Swaps in an antibody Fv against KaiB

The target is the circadian clock protein KaiB from an unclassified Mesorhizobium: MSHNNLSVLRATLRLYIAGDTPAARRALESRLKIQEFAGGIEIETVDILVHPEEAEKAGILATPTLSDESATPPRRLVGDISNIDQVLDYFGYYKKDGGHDHS

The starting Fv, numbered sequentially along its heavy (H:) and light (L:) chains, is: VH: EVQLVESGGGLMRPGGSLKLSCAASGFNINDYSMSWVRQTPEKRLEWVAYISSFTDKTYYADTEKGRFTISRDNAKNTLYLQLSSLKIEDTAMYYCVRLWDDYEEKIYWGQGTSVTVSS VL: DIKMTQSPSSMYASLGERVTFTCKASQDIDDDLSWFQQRPGKSPKTLIYRADILEDGVPSRFSGSGSGQDYSLTISSLEYEDMGVYFCLQHYTIPLTFGGGTKLELK

Predicted complex (target, then binder):
């Protein structure tokens, strides 16, 4: 298997939120940091109040939830995802060497 | 100073319509997420409607979906709740509530306006 | 929907007594909890936000604590003006939901 296939097949995570509240905004800010620090991670956001069928199909019981739907069984973090190092470690991603200021 | 003054409440028959207003002062209404919350005669607090300052999206309690509309007029610095198809169980004190912006999560309550629905 | 359960529903207490009310959420709400006081015939007034931050102008005898699903409001030394009903609110997710309230009466 070539390494090019692995580098092109970025992991797809889903972030489930419910509405447009400060908690949802905190989760979205964490999403941006996760994508920035891991490089190449794609996180799709699903608002379950707009798309309740997506939450039901995936069995989402609480929000926010960050989920790797490609895993069997799916791997999920429920609630606070602001500790970026723990999130990356849980999903098995490497943090890029040297942080950067992106604020 | 922050003030929220509701008006437009009254006595209504079932099936009627009513528009509540909330005049805001001391802040720009467009900068804050806003809500309507009601207190029933049994003193229970029930969320009714929410409008986001981040996206202008509106959200409604399931029991009120399709009957009530939250809106705001930024030029008049005023929040509205349009009540339609009123039921006896809509009888409550209706409060205008300022929620949050990008920096503050302090919740501020208005004085309330009374809605009574009876035959 | 997140259910908020307040206890007790009512209590009697004496001036100077320390009182504590509790609020339990049906799931973790990440400190997105506010406490309100409603005096008889008045609109609610915010006491505490973000679980433990005292609102400006609220006496220091009020304090909030807790995390996750379990939250408390404490009045360290009860005063006559503290009579009323106390509510919690979670705003972690929509729909916003309130506790049923705790009525505080002086002996």
């Amino acid at each position: 298997m070539s390494h090019n296939n692995l580098s092109v097949l970025r992991a797809t995570l889903r972030l489930y939120i419910a509405g447009d509240t400060p908690a949802a905004r905190r989760a979205l800010e964490s999403r941006l940091k996760i994508q920035e620090f891991a490089g190449g991670i794609e996180i799709e956001t699903v608002d379950i109040l707009v798309h309740p069928e997506e939450a039901e199909k995936a069995g989402i019981l609480a929000t926010p939830t960050l989920s790797d739907e490609s895993a069997t069984p799916p791997r999920r973090l429920v609630g606070d995802i602001s500790n970026i190092d723990q999130v990356l470690d849980y999903f098995g991603y490497y943090k890029k060497d040297g942080g950067h200021d992106h604020s | 100073e922050v003030q929220l003054v509701e008006s437009g409440g009254g006595l209504m028959r079932p099936g009627g319509s009513l528009k509540l207003s909330c005049a805001a002062s001391g802040f720009n209404i467009n900068d804050y997420s806003m809500s309507w919350v009601r207190q029933t005669p049994e003193k229970r607090l029930e969320w009714v409607a929410y409008i986001s300052s981040f996206t202008d999206k509106t959200y409604y309690a399931d029991t009120e979906k399709g009957r009530f509309t939250i809106s705001r007029d930024n030029a008049k610095n005023t929040l509205y709740l349009q009540l339609s198809s009123l039921k006896i169980e809509d009888t409550a004190m209706y409060y205008c509530v300022r929620l949050w912006d990008d920096y503050e999560e302090k919740i501020y309550w208005g004085q309330g306006t009374s809605v009574t629905v009876s035959s | 929907d997140i259910k908020m359960t307040q206890s007790p529903s009512s209590m009697y207490a004496s001036l100077g007594e320390r009182v504590t009310f509790t609020c339990k959420a049906s799931q973790d709400i990440d400190d997105d909890l506010s406490w309100f006081q409603q005096r008889p015939g008045k609109s609610p007034k915010t006491l505490i936000y973000r679980a433990d931050i005292l609102e400006d102008g609220v006496p220091s005898r009020f304090s909030g604590s807790g995390s996750g699903q379990d939250y408390s409001l404490t009045i360290s030394s009860l005063e006559y003006e503290d009579m009323g009903v106390y509510f919690c609110l979670q705003h972690y997710t929509i729909p916003l939901t309130f506790g049923g309230g705790t009525k505080l009466e002086l002996k």

All structures and binding outcomes here are computed, and none is measured.

Predicted binding after H:p.Asp56Glu/H:p.Lys57Ser/H:p.Glu105Asp/L:p.His91Tyr is far better than that of the starting Fv, which has no reliable placement on KaiB. H:Asp105 in CDR-H3 and L:Tyr91 in CDR-L3 both rest against target Pro22 (unprefixed residues are always KaiB's). In CDR-H2, H:Ser57 grazes Val50 and H:Glu56 makes no lasting contact. An aromatic ring suits proline's flat surface, though no swap can be credited alone. This variant becomes the parent.

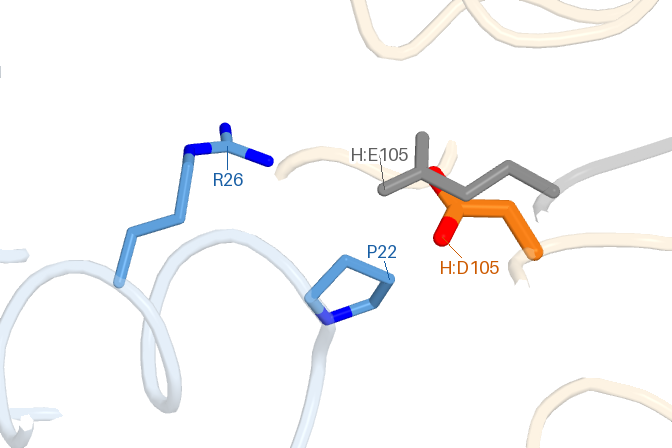
H:p.Glu105Asp near target Pro22 and Arg26, with the old side chain gray, the new one orange and the target blue. Each close-up shows one of several predicted models, with close polar atoms joined by dashes; the text goes by what most predictions agree on, which may be fewer bonds.

If the parent takes on H:p.Ser57Ala/H:p.Tyr59Glu/L:p.Tyr91Thr/L:p.Ile94Phe, its engagement will likely be impaired. H:Tyr59 in CDR-H2 covers Gly19 and Leu49 and hydrogen-bonds to Asp47; glutamate keeps only Leu49 and brings negative charge toward that aspartate. L:Thr91 only brushes Thr21 and Pro22. H:Ala57 reaches Leu49 and L:Phe94 adds Ala18, but these gains apparently cannot replace the tyrosines. The parent stays.

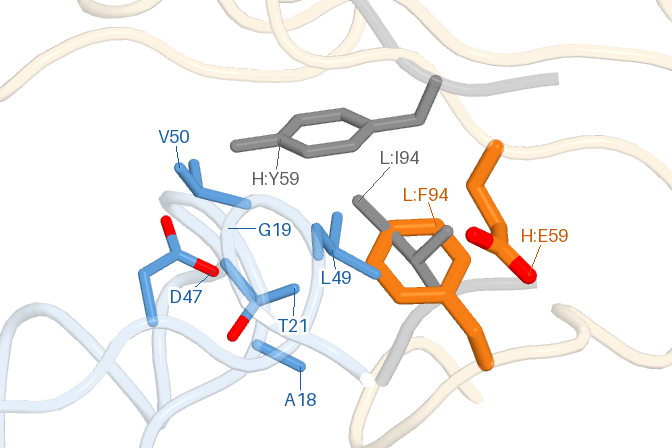
L:p.Ile94Phe and H:p.Tyr59Glu with target Ala18, Gly19, Thr21, Asp47, Leu49 and Val50.

Carrying H:p.Tyr50Asp/H:p.Asp102Glu/H:p.Asp105Ser/L:p.Thr93Ile, the modelled complex appears less stable than the parent's. H:Tyr50 in CDR-H2 loses its hydrogen bond to Asp20, a poor partner for another carboxylate. In CDR-H3, H:Glu102 keeps the charge of H:Asp102 but loses its salt bridge to Arg25, suggesting that length matters. H:Ser105 loosens from Pro22. L:Ile93 settles against Ala18 and new hydrogen bonds form elsewhere, without making up the difference.

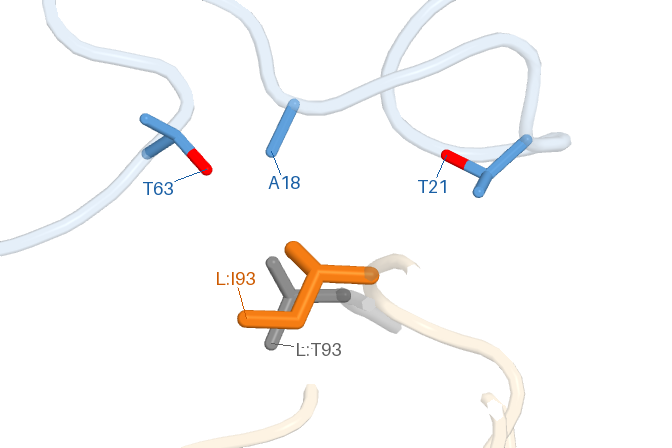
L:p.Thr93Ile with target Ala18, Thr21 and Thr63.

The model suggests that L:p.Tyr92Lys/L:p.Ile94Leu/L:p.Leu96Phe, all in CDR-L3, leaves affinity lower than before. L:Tyr92 lies across Ala23 and Pro64 and hydrogen-bonds to the Thr63 backbone, while the slender lysine retains only Ala23. L:Leu94 keeps Leu49 but gives up Thr21, which L:Phe96 now reaches. H:Ser33 loses its bond to Asp20, and that of H:Tyr50 shifts to the Asp20 backbone. The missing tyrosine is a plausible cause.

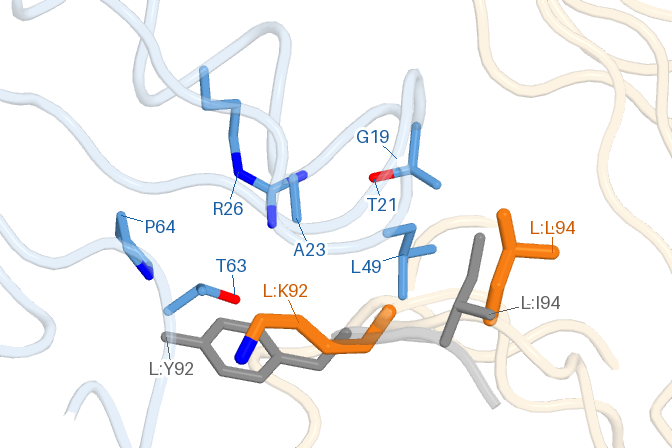
L:p.Tyr92Lys and L:p.Ile94Leu with target Gly19, Thr21, Ala23, Arg26, Leu49, Thr63 and Pro64.

Against KaiB, H:p.Trp100Phe/H:p.Asp102Ala/L:p.Tyr91Arg makes for a far worse predicted binder, with no dependable pose. In the parent, H:Trp100 of CDR-H3 covers Thr21 and Pro22 and hydrogen-bonds to the Asp20 backbone. Phenylalanine lacks the indole NH, alanine cannot pair with Arg25, and arginine replaces the ring at Pro22 with a charge that the target's nearby arginines may repel.

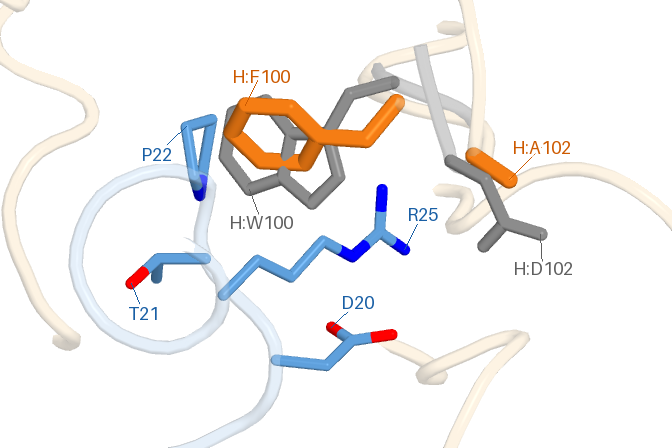
H:p.Trp100Phe and H:p.Asp102Ala, overlaid on the parent's pose, with target Asp20, Thr21, Pro22 and Arg25.

Computed binding after H:p.Ser33Tyr/H:p.Ser53Val/H:p.Trp100Val/H:p.Asp105Val is far worse than the parent's, and the placement becomes uncertain. H:Ser33 in CDR-H1 normally hydrogen-bonds to Asp20, where tyrosine may be too bulky. The valines remove a hydroxyl near Asp20 and Arg25, the broad tryptophan ring, and the aspartate against Pro22. The damage cannot be divided among them.

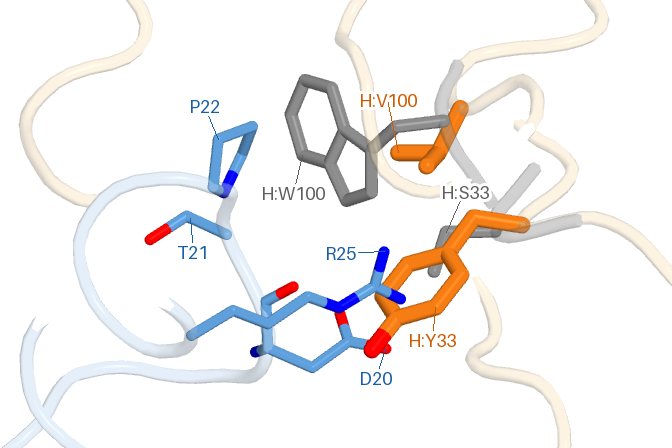
H:p.Ser33Tyr and H:p.Trp100Val, overlaid on the parent's pose, with target Asp20, Thr21, Pro22 and Arg25.

With H:p.Tyr50Arg/H:p.Ser52Lys/H:p.Tyr59Ser/L:p.Tyr91Thr, engagement will likely be severely impaired. No convincing pose emerges. H:Tyr50 and H:Ser52 both hydrogen-bond to Asp20 in the parent. Positive charges might seem good substitutes, but long side chains may not fit where these hydroxyls sit. The variant also sheds the rings that cover Leu49 and Pro22.

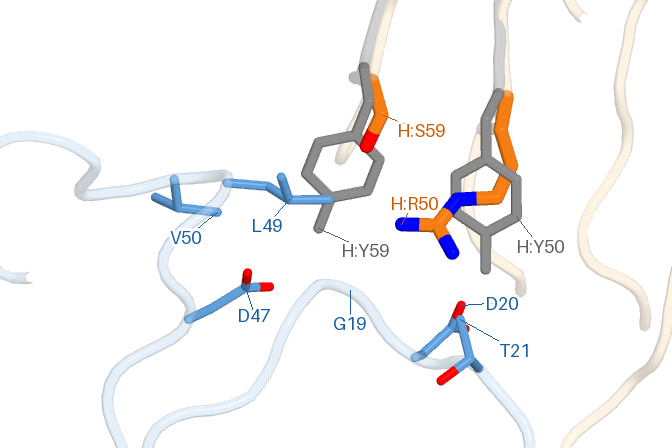
H:p.Tyr59Ser and H:p.Tyr50Arg, overlaid on the parent's pose, with target Gly19, Asp20, Thr21, Asp47, Leu49 and Val50.

Carrying H:p.Ser52Gly/H:p.Ser53Asn/L:p.Tyr91Trp/L:p.Ile94Arg, the modelled complex appears far less stable, and the Fv cannot be placed reliably. Glycine removes a hydroxyl from Asp20, and asparagine enlarges a marginal contact beside it. Tryptophan may crowd Pro22, while arginine puts a charge where L:Ile94 meets Thr21 and the nonpolar Leu49. Any of these could contribute.

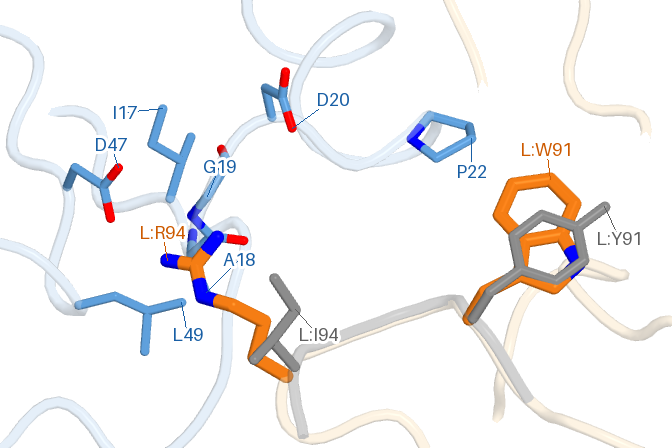
L:p.Ile94Arg and L:p.Tyr91Trp, overlaid on the parent's pose, with target Ile17 through Asp20, Pro22, Asp47 and Leu49.

The model suggests that H:p.Ser57Lys/H:p.Asp105Glu/L:p.Tyr91Asp leaves affinity lower than the parent's. The heavy-chain swaps restore starting residues: H:Lys57 leaves Val50, while H:Glu105 keeps Pro22 and gains a salt bridge to Arg26. L:Asp91 only skims Thr21 and Pro22, and H:Ser33 and H:Trp100 lose their bonds to Asp20, although H:Thr55 gains one. The salt bridge seems not to repay the looser fit.

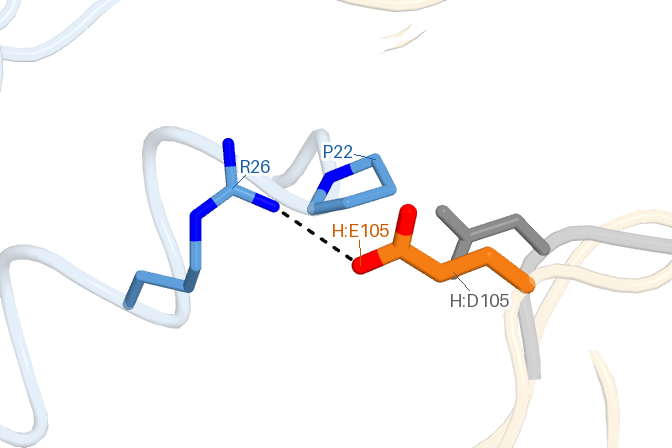
H:p.Asp105Glu with target Pro22 and Arg26.

Against KaiB, H:p.Ser33Gln/H:p.Ser52Arg/H:p.Asp102Gln/L:p.Thr93Asp makes for a far worse predicted binder, which docks differently. H:Gln33 and H:Arg52 leave Asp20 for the stretch from Ser7 to Leu9, the arginine also meeting target Tyr93. H:Gln102 trades Arg25 for Asp97, and L:Asp93 lies against Arg10. Enlarging the serines and neutralizing the aspartate probably undermines the original site, and the new contacts are a poor substitute.

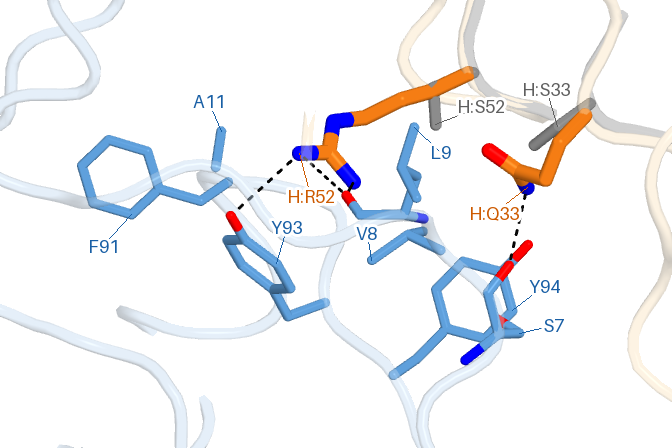
H:p.Ser52Arg and H:p.Ser33Gln, with the parent overlaid on the variant's pose, near target Ser7, Val8, Leu9, Ala11, Phe91, Tyr93 and Tyr94.

Expected binding after H:p.Phe54Glu/H:p.Ser57Thr/L:p.Asp32Phe/L:p.Tyr91Leu is far worse than the parent's, with no trustworthy pose. L:Asp32 in CDR-L1 forms a salt bridge with Arg26 that phenylalanine cannot keep, and leucine offers Pro22 no flat ring. H:Phe54 and H:Ser57 touch the target only lightly, though H:Glu54 would add negative charge near Asp20.

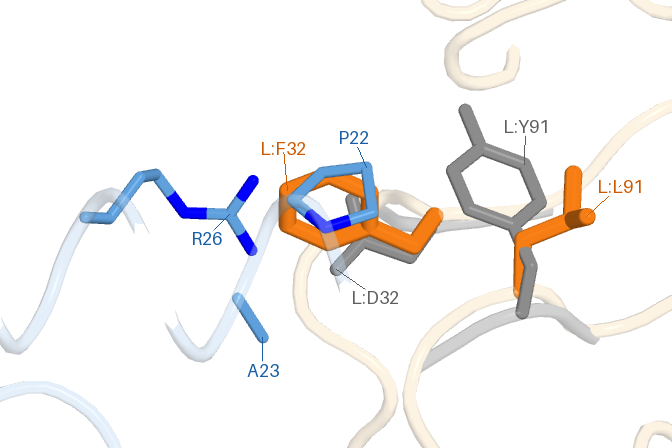
L:p.Asp32Phe and L:p.Tyr91Leu, overlaid on the parent's pose, with target Pro22, Ala23 and Arg26.

If the parent takes on H:p.Tyr50Ile/H:p.Tyr59Asp/L:p.Tyr92Trp, its engagement will likely be greatly impaired. Again the pose is unresolved. Each tyrosine provides a hydrogen bond, to Asp20, Asp47 and the Thr63 backbone respectively. Isoleucine cannot donate one, aspartate would likely repel Asp47, and tryptophan stays aromatic but has a different shape and no hydroxyl.

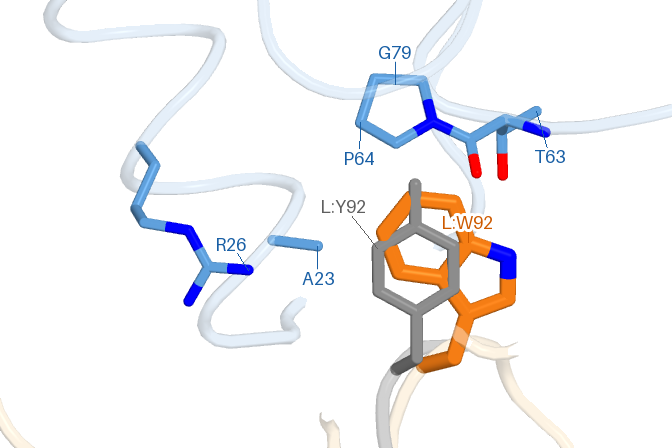
L:p.Tyr92Trp with target Ala23, Arg26, Thr63, Pro64 and Gly79.

Carrying H:p.Ser53Ala/H:p.Ser57Lys/H:p.Asp105Glu/L:p.Tyr91Asp, the modelled complex appears less stable than the parent's. This repeats an earlier trio of swaps, adding H:Ala53, which just grazes Asp20. Now H:Lys57 rests on Val50 and H:Glu105 pairs with Arg25 instead of Arg26. L:Asp91 again has only a faint hold on Thr21 and Pro22, so the lost ring is a plausible shared weakness. The parent is unchanged.

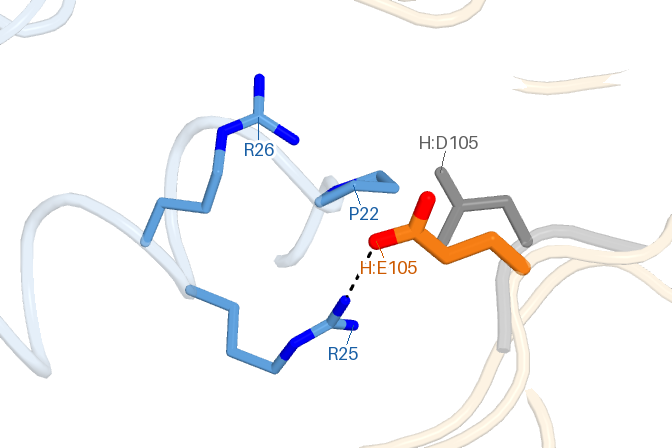
H:p.Asp105Glu with target Pro22, Arg25 and Arg26.

The model suggests that H:p.Ile29Phe/H:p.Thr55Ser/L:p.Asp31Lys/L:p.Leu96Phe leaves affinity higher than before. Only L:Phe96 touches KaiB consistently, reaching Thr21 where leucine falls short. H:Tyr50 gains Leu49 and a bond to the Asp20 backbone, and H:Ser57 bonds to Asp47, while H:Ser52 releases Asp20. The larger ring may fill a gap, but it also appeared in a weaker variant alongside L:Lys92, and the other swaps could act indirectly. This becomes the parent.

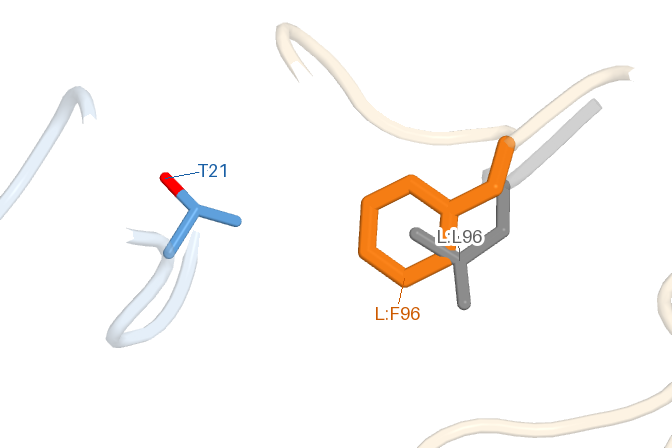
L:p.Leu96Phe with target Thr21.

Against KaiB, L:p.Asp30Tyr/L:p.Glu55Ala/L:p.Ile94Leu makes for a better predicted binder still. In CDR-L1, L:Tyr30 gives up the aspartate's salt bridge to Arg26 and lies against Gly79 and Asp80, while L:Asp32 still pairs with the arginine. Position L:55 in CDR-L2 stays clear of the target, and L:Leu94 sits more loosely at Leu49, brushing Ala18. H:Ser57 loses Asp47, and H:Tyr50 keeps only its backbone bond to Asp20. The newly covered surface may outweigh these losses. All these swaps are kept.

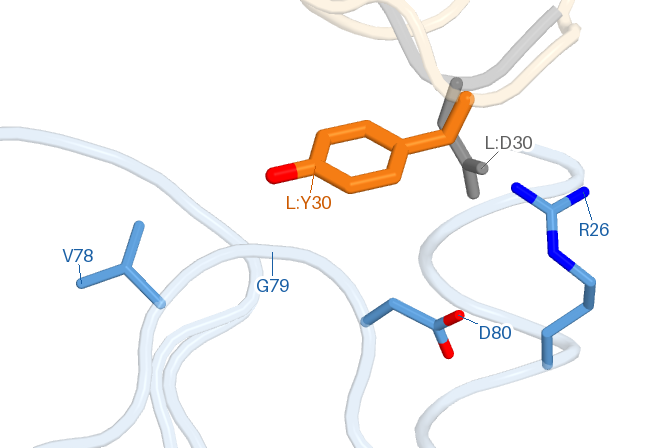
L:p.Asp30Tyr with target Arg26, Val78, Gly79 and Asp80.

This last variant is the best overall, with a confidently modelled interface and predicted binding far better than the start's: VH: EVQLVESGGGLMRPGGSLKLSCAASGFNFNDYSMSWVRQTPEKRLEWVAYISSFSESTYYADTEKGRFTISRDNAKNTLYLQLSSLKIEDTAMYYCVRLWDDYEDKIYWGQGTSVTVSS VL: DIKMTQSPSSMYASLGERVTFTCKASQDIYKDLSWFQQRPGKSPKTLIYRADILADGVPSRFSGSGSGQDYSLTISSLEYEDMGVYFCLQYYTLPFTFGGGTKLELK

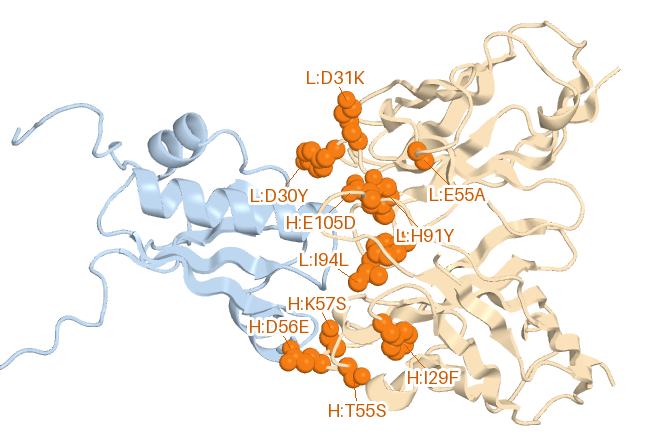
The final complex, with KaiB pale blue, the Fv pale orange and side chains that differ from the start as orange spheres.

The predictions favor a close fit around KaiB's stretch from Gly19 to Arg26, although grouped swaps leave each position's share uncertain. Asp20 is served by neutral hydrogen-bond donors: the small H:Ser33, plus H:Tyr50 and H:Trp100 at its backbone. Thr21, Pro22 and Ala23 suit aromatic rings at H:Trp100, L:Tyr91, L:Tyr92 and L:Phe96, with H:Asp105 alongside. Arg25 and Arg26 favor short acidic partners at H:Asp102 and L:Asp32, and the H:Asp101 backbone also bonds to Arg25. At the edges, H:Tyr50, H:Ser57 and H:Tyr59 cover Leu49, L:Tyr92 reaches Pro64, and L:Tyr30 extends to Gly79 and Asp80.

The predictions disfavor variants that replace the central tyrosines or tryptophan, enlarge the serines beside Asp20, put acids near Asp20 or Asp47, or remove the carboxylates at H:102 and L:32. An extra salt bridge does not appear to offset lost aromatic contact. L:Arg50 remains close to the like-charged Arg26, a possible liability that no variant tests.